Student: An arginine stands out at this site, on a helix beside a leucine and close to a cluster of acidic residues. It belongs to a YdhG-like domain-containing protein from Thermosyntropha, perhaps just one domain of it, and the binder is a nanobody.

The target sequence is MDLSRLLAQKHLYSEERLVEECHTLISRLYPGLAVRWAKIYGKRWAFIKGNQEGLSLHAEKYQLSPHIGIILDNPEAISPEDKKELLAALKECFNHGTG

The starting nanobody is EVQLQASGGGLVQAGGSLRLSCAASGRTDSIYAMAWFRQAPGKEREFVTAIKLLSNRTSYTDSVKGRFTISRDNAKNTVYLEMNSLKPEDTAVYYCATMVGARGGYLSGEENYDYWGQGTQVTVSS

The predicted pose of the binder on its target:
Amino acid sequence: MDLSRLLAQKHLYSEERLVEECHTLISRLYPGLAVRWAKIYGKRWAFIKGNQEGLSLHAEKYQLSPHIGIILDNPEAISPEDKKELLAALKECFNHGTG
Amino acid sequence: EVQLQASGGGLVQAGGSLRLSCAASGRTDSIYAMAWFRQAPGKEREFVTAIKLLSNRTSYTDSVKGRFTISRDNAKNTVYLEMNSLKPEDTAVYYCATMVGARGGYLSGEENYDYWGQGTQVTVSS
């Protein structure tokens, strides 16, 4: 299942299941990209999924929805264009029906 | 493992049009890009065009810009190559290929593509 099909079926998935599916797809599409996921509680990000390979001083955090964030531990492993496209798709995936 | 089926080749007069299709089956959930390459007799295989499946962003070699268009059917894992204003120098076997996972290299680099179709012959007569 590619990300376009996941977007079409996102209404069938819980938020937790969407994280699982997206994590699997990202690991296959961008195999060198180290990705973690977190729940957002105000200012705190509580880790929920992904590999915790070594800390990077250049890790990038992106909020995808009011409650879900993604962390790119090695952002240099993805081109700026691919990163923009991936983040746009993920934001759409976690924000049902709103811009 | 991805299987690719290319079709739509044939014989056409110069100035004519053809539409090629490439259907992907098997483990298609990790396909980053699909591309068309071509090989004329006695020549090296060369890049024609590619499409990134996440964004539908496309890339074309200069000699086909404005004449060829790559597109995909999002409901199917199928890409198309619309070839217009065909010239005798477009005569080649056209191969579709898939890049599984982003590679850090260019979309035009054939070494970055993991699975290849059998090819379909395009012949453009004067």

How do they meet?

Tutor: Every structure and outcome here is computed, and none rests on a binding measurement. Numbering runs sequentially along each chain, without an antibody scheme.

The arginine is the target's R28, which forms a salt bridge with D29 of the nanobody's CDR1. The target's L29, Y30 and P31 follow it and face CDR3. The acidic cluster is E81, D82 and E85, met by K52, S55 and R57 of CDR2 and Y32 of CDR1. The nanobody's L54 rests against the target's L3, E85 and L86.

Student: What happens with S to E at position 30 in CDR1 and G to R at position 101 in CDR3?

Tutor: Predicted affinity is lower, so the starting design remains the current lead. E30 lies against the target's R28 as serine does, without forming a salt bridge. R101 reaches the target's P31, which glycine only grazes. These contacts don't explain the decline.

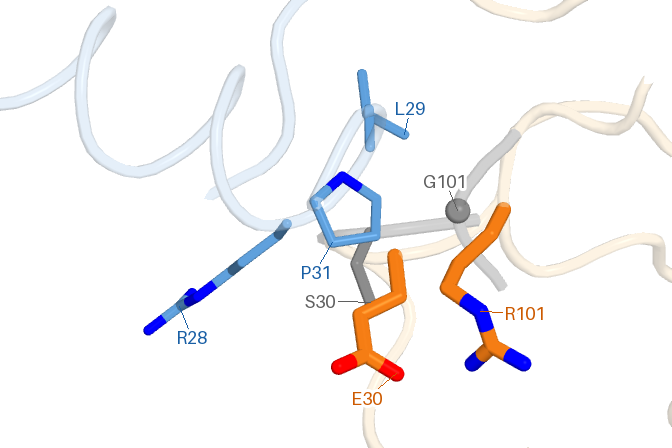
S to E at position 30 and G to R at position 101 are shown near the target's R28, L29 and P31, with old side chains gray, new ones orange and target residues blue. These views use one predicted model apiece and draw its polar contacts as dashes; only those that persist from model to model count as bonds in the text.

Student: And I to T at position 31 with G to F at position 101?

Tutor: This variant has higher predicted affinity and becomes the current lead. Either residue at 31 hardly reaches the target's L29, whereas F101 settles against the target's L29 and P31. The nanobody's D29 also gains a backbone hydrogen bond with the target's D2, while losing its packing against R28. Covering a nonpolar patch plausibly helps, though the substitutions aren't separated.

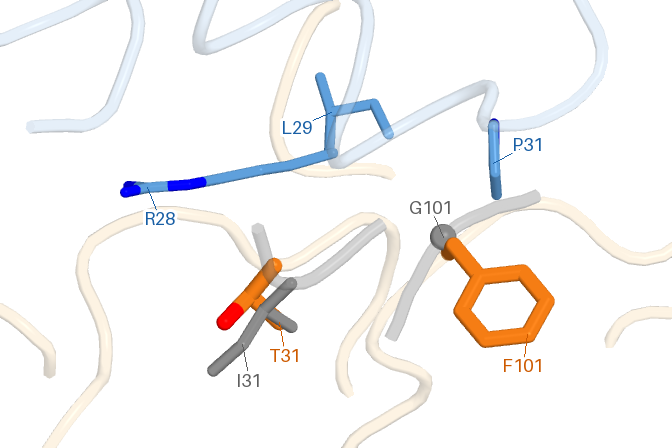
I to T at position 31 and G to F at position 101 appear with the target's R28, L29 and P31.

Student: What about V to P at position 100 and F to Y at position 101?

Tutor: Predicted affinity is much lower, and no reliable pose emerges. The lead's V100 only brushes the target's R28 and L29, but proline could bend the loop that presents residue 101. The added hydroxyl might also matter.

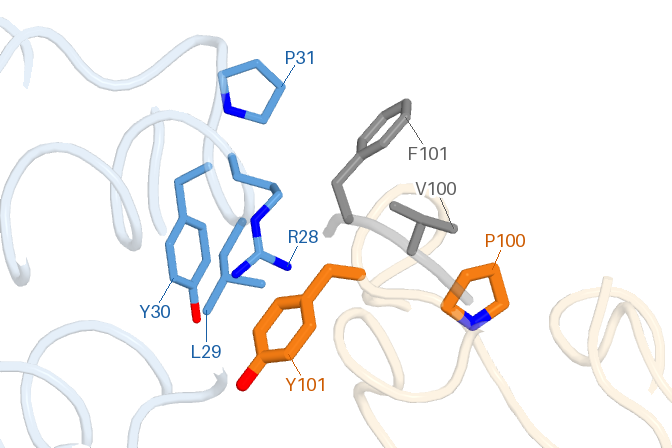
V to P at position 100 and F to Y at position 101 are drawn beside the target's R28 through P31.

Student: Suppose we take S to L at position 30 and V to I at position 100.

Tutor: The prediction is for lower affinity. L30 keeps serine's contact with the target's R28 and extends to L25, while I100 remains marginal. The nanobody's D29 loses its salt bridge with R28, which may cost more than the extra packing returns.

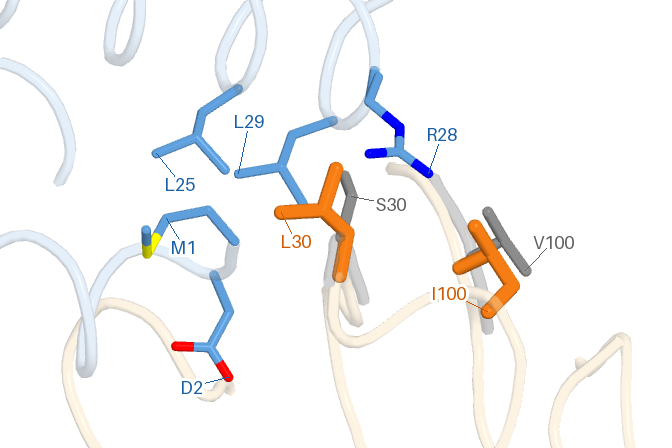
S to L at position 30 and V to I at position 100 appear near the target's D2, L25, R28 and L29.

Student: How does S to N at position 30 do with F to L at position 101?

Tutor: Computed affinity falls sharply, with no dependable placement of the nanobody. The substitutions alter the lead's contacts with the target's R28 and its L29 and P31 patch together, so neither can be singled out.

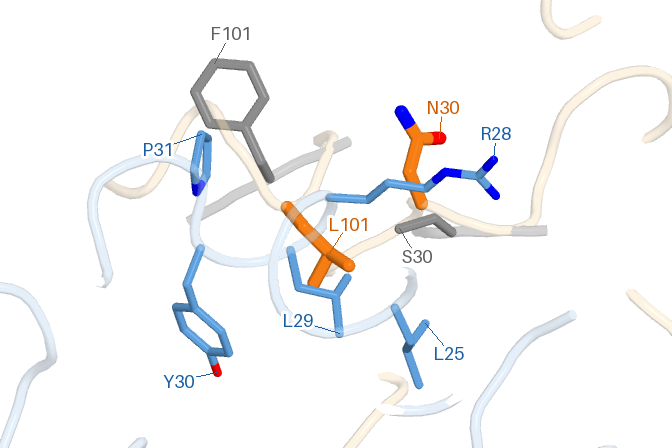
S to N at position 30 and F to L at position 101 are laid onto the earlier design's pose, by the target's R28, L29 and P31.

Student: And F to I at position 101 with A to Y at position 102?

Tutor: Again predicted affinity is far lower, and the pose is uncertain. In the lead, A102 sits against the target's Y30 and makes a backbone hydrogen bond with the target's L29. So close an approach may leave no room for tyrosine, although the ring at 101 goes too.

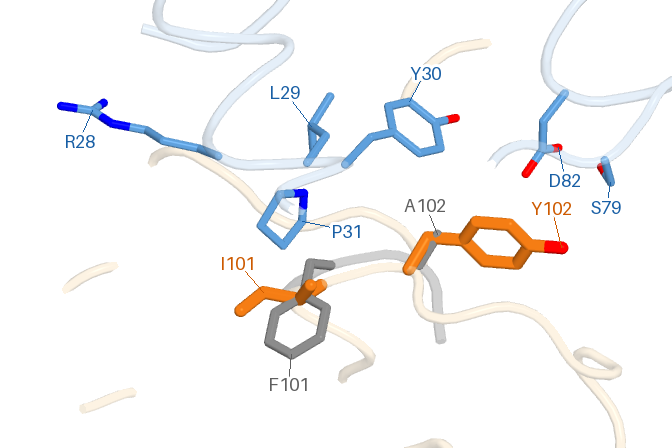
F to I at position 101 and A to Y at position 102 are shown with the target's L29, Y30, P31 and D82.

Student: What of S to D at position 30 and F to S at position 101?

Tutor: Modelled affinity is lower. D30 adds a salt bridge with the target's R28, but the nanobody's D29 loses its own, along with its backbone bond to D2. S101 still touches the target's P31 and trades packing on L29 for a hydrogen bond to R28's backbone. The new polar contacts apparently don't repay the losses.

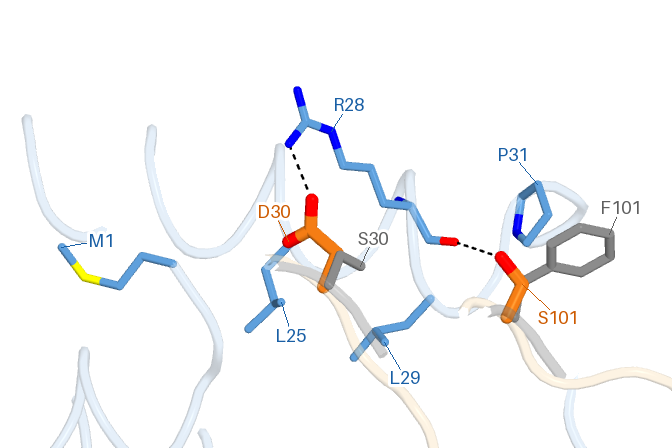
S to D at position 30 and F to S at position 101 appear beside the target's R28, L29 and P31.

Student: What do Y to F at position 32 and S to Y at position 55 do?

Tutor: They leave predicted affinity much lower, without a trustworthy pose. The lead's Y32 lies against the target's Y30 and D82 and hydrogen-bonds to D82, while S55 bonds to E85. Phenylalanine lacks the hydroxyl, and tyrosine holds one much farther out than serine, so both bonds are probably disrupted.

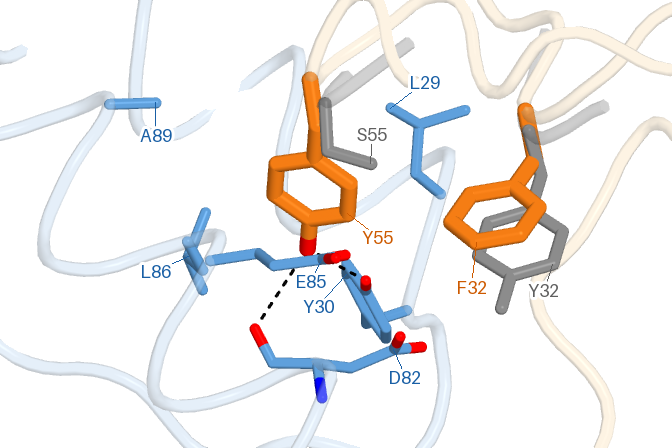
Y to F at position 32 and S to Y at position 55 are drawn with the target's Y30, D82 and E85.

Student: How about F to L at position 101 with A to T at position 102?

Tutor: Affinity is predicted to be far lower, and the model finds no convincing arrangement. Branched threonine might crowd the spot alanine occupies against the target's Y30. But both variants with L101 lose the pose, so leucine is also suspect.

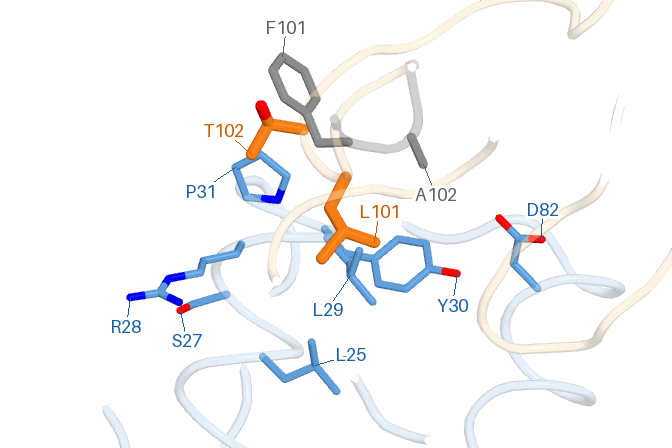
F to L at position 101 and A to T at position 102 are superposed on the earlier design's pose, near the target's L29, Y30, P31 and D82.

Student: And T to I at position 31 with A to S at position 102?

Tutor: Predicted affinity is higher, making this the current lead. The restored I31 still only skims the target's L29. S102 keeps alanine's backbone bond to L29 and its contact with the target's Y30, and adds a hydrogen bond to D82. That small hydroxyl is the likelier contributor, though it isn't tested alone.

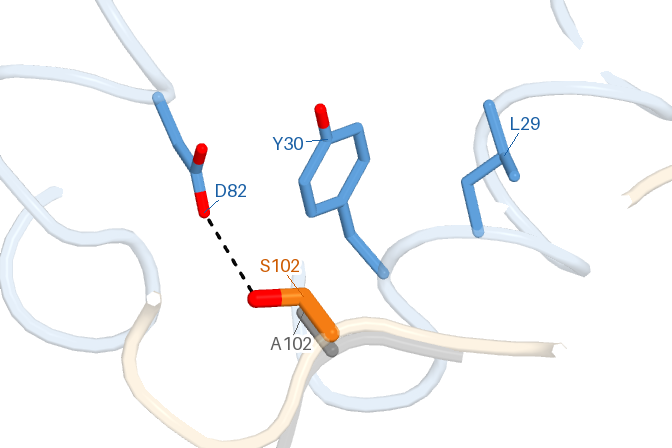
A to S at position 102 is shown with the target's L29, Y30 and D82.

Student: What follows from M to V at position 34 in CDR1 and G to R at position 109 in CDR3?

Tutor: Predicted affinity is essentially unchanged, and the lead stays. Neither position touches the target consistently, before or after. The nanobody's framework R72 picks up a salt bridge with the target's D2, to no evident benefit.

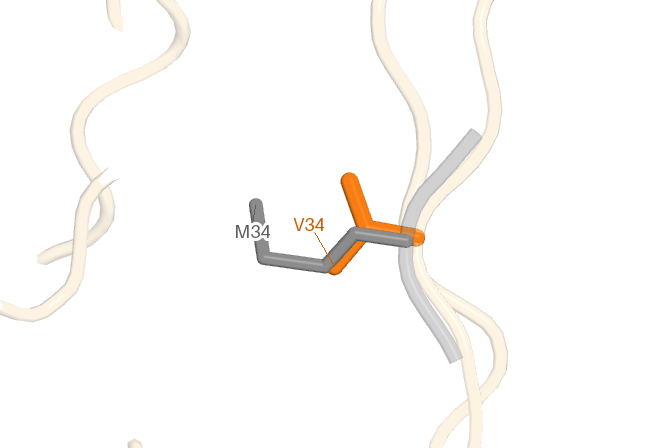
M to V at position 34 is shown, with no target residue close enough to draw.

Student: And G to R at position 109 with N to Y at position 112?

Tutor: Here computed affinity is higher, and both substitutions enter the current lead. Neither the old nor the new residues make lasting contact with the target, so the interface offers no explanation. An effect on CDR3's shape is conceivable.

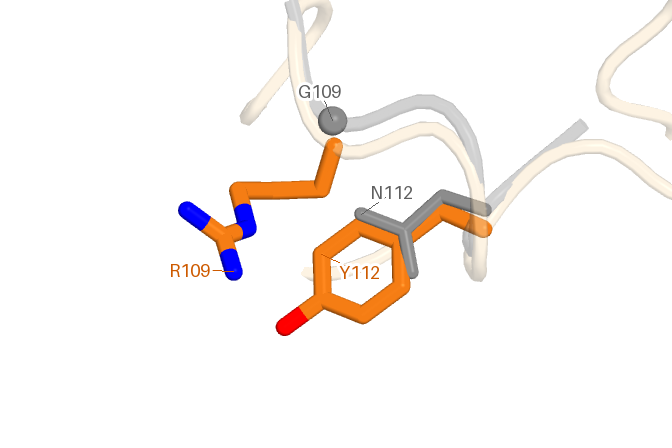
G to R at position 109 and N to Y at position 112 appear with no target residue near enough to draw.

Student: What about S to I at position 55 and G to Y at position 105?

Tutor: Predicted affinity drops a long way. I55 still touches the target's E85 but cannot make serine's hydrogen bond. Y105 leans on the target's S79, which glycine scarcely reaches. The nanobody's K52 also loses its salt bridge with E85, and L54 comes off the target's L86 and A89, suggesting that CDR2 is unseated.

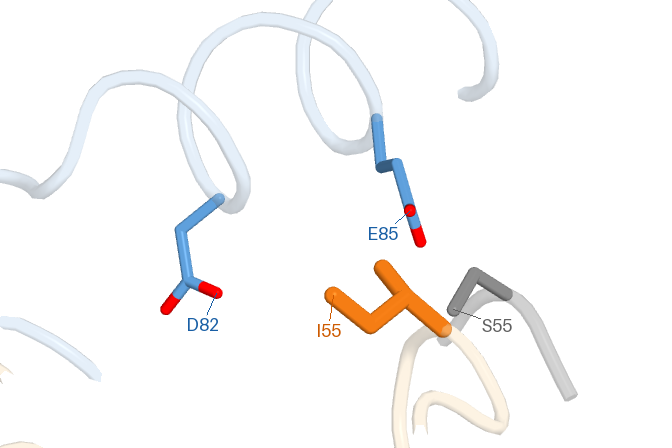
S to I at position 55 is drawn beside the target's D82 and E85.

Student: Suppose we have L to D at position 54 and S to P at position 55.

Tutor: That gives much lower predicted affinity and no credible pose. The lead's L54 nestles among the target's L3, L86 and A89, a greasy spot ill suited to a charge. Proline also removes the hydroxyl that bonds to E85, so either change could be responsible.

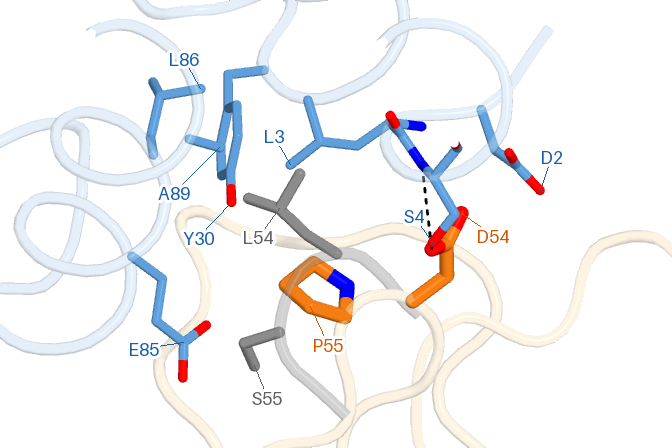
L to D at position 54 and S to P at position 55 appear with the target's L3, E85, L86 and A89.

Student: And F to Y at position 101 with S to D at position 102?

Tutor: Modelled affinity is far lower. Y101 covers the target's L29 and P31 as phenylalanine does, and D102 keeps the backbone bond. But serine's hydrogen bond to the target's D82 gives way to adjacent negative charges, and repulsion is a likely cause. The nanobody's L54 also shifts from the target's A89 to E85.

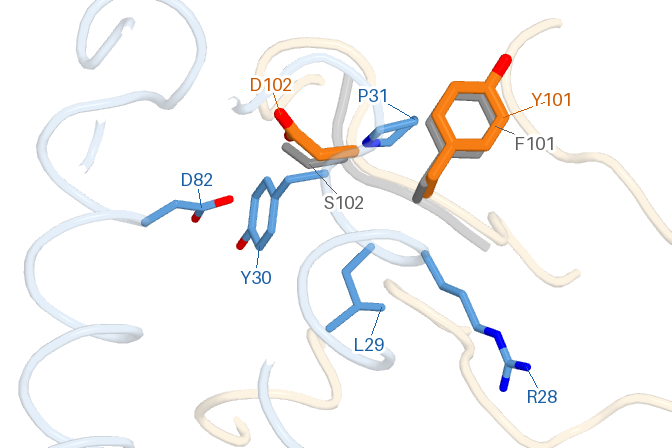
F to Y at position 101 and S to D at position 102 are shown near the target's L29, Y30, P31 and D82.

Student: How do G to T at position 104 and G to R at position 105 fare?

Tutor: Predicted affinity is much lower. Both glycines lightly touch the target's S79, and G105 also D82, while their replacements make no stable contact. The nanobody's D29 and L54 actually gain packing, so contacts explain little. The loop may depend on glycine's flexibility.

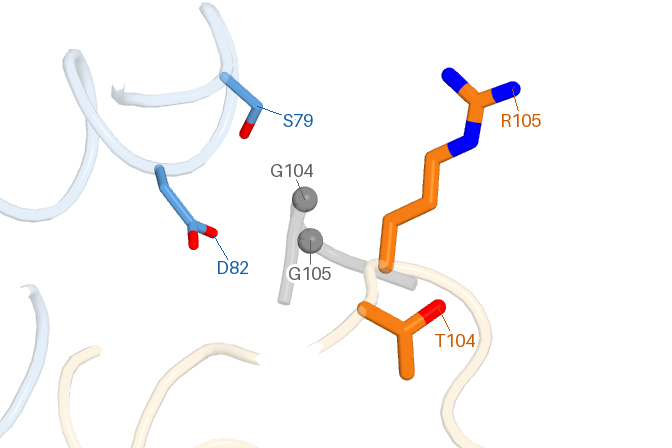
G to T at position 104 and G to R at position 105 are drawn with the target's S79 and D82.

Student: What about F to A at position 101 and R to K at position 109?

Tutor: Predicted affinity is about the same, so the lead is kept. A101 retains the target's P31 but lets go of L29, and residue 109 stays clear of the target. The ring therefore seems dispensable in this design, which cautions against crediting it with too much.

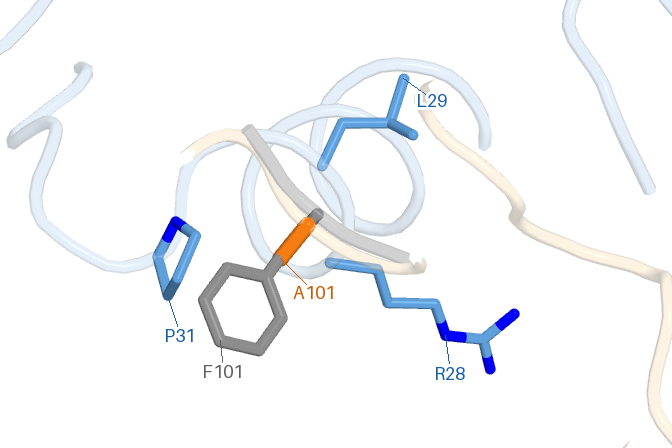
F to A at position 101 appears beside the target's R28, L29 and P31.

Student: Which design is best overall?

Tutor: The one carrying G to F at position 101, A to S at position 102, G to R at position 109 and N to Y at position 112. Its predicted affinity is far higher than the start's, and its interface is confidently modelled.

Its sequence is EVQLQASGGGLVQAGGSLRLSCAASGRTDSIYAMAWFRQAPGKEREFVTAIKLLSNRTSYTDSVKGRFTISRDNAKNTVYLEMNSLKPEDTAVYYCATMVFSRGGYLSREEYYDYWGQGTQVTVSS

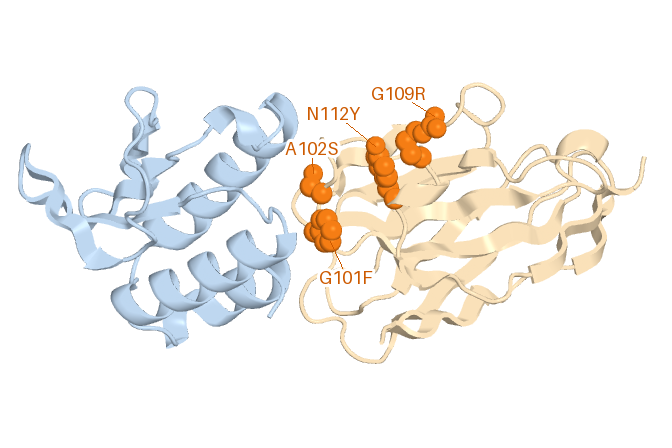
The whole final complex is shown with the target pale blue, the binder pale orange and side chains that differ from the start as orange spheres.

Student: So what does this target want from a binder?

Tutor: The predictions favor meeting the target's E81, D82 and E85 with positive charges at nanobody positions 52 and 57, which no variant alters, and with hydroxyls from Y32, S55 and S102. They favor leucine at 54 against the target's L3, L86 and A89, and the nanobody's D29 paired with the target's R28, with serine kept at 30. At 101, phenylalanine or alanine suits the target's P31. Y112 with R109 is favored for reasons the contacts don't reveal.

Since the substitutions come in pairs, the warnings are inferences: avoid bulk or negative charge at 102, charge at 54, loss of the serine at 55, proline at 100, leucine, isoleucine or tyrosine at 101, and replacing the glycines at 104 and 105.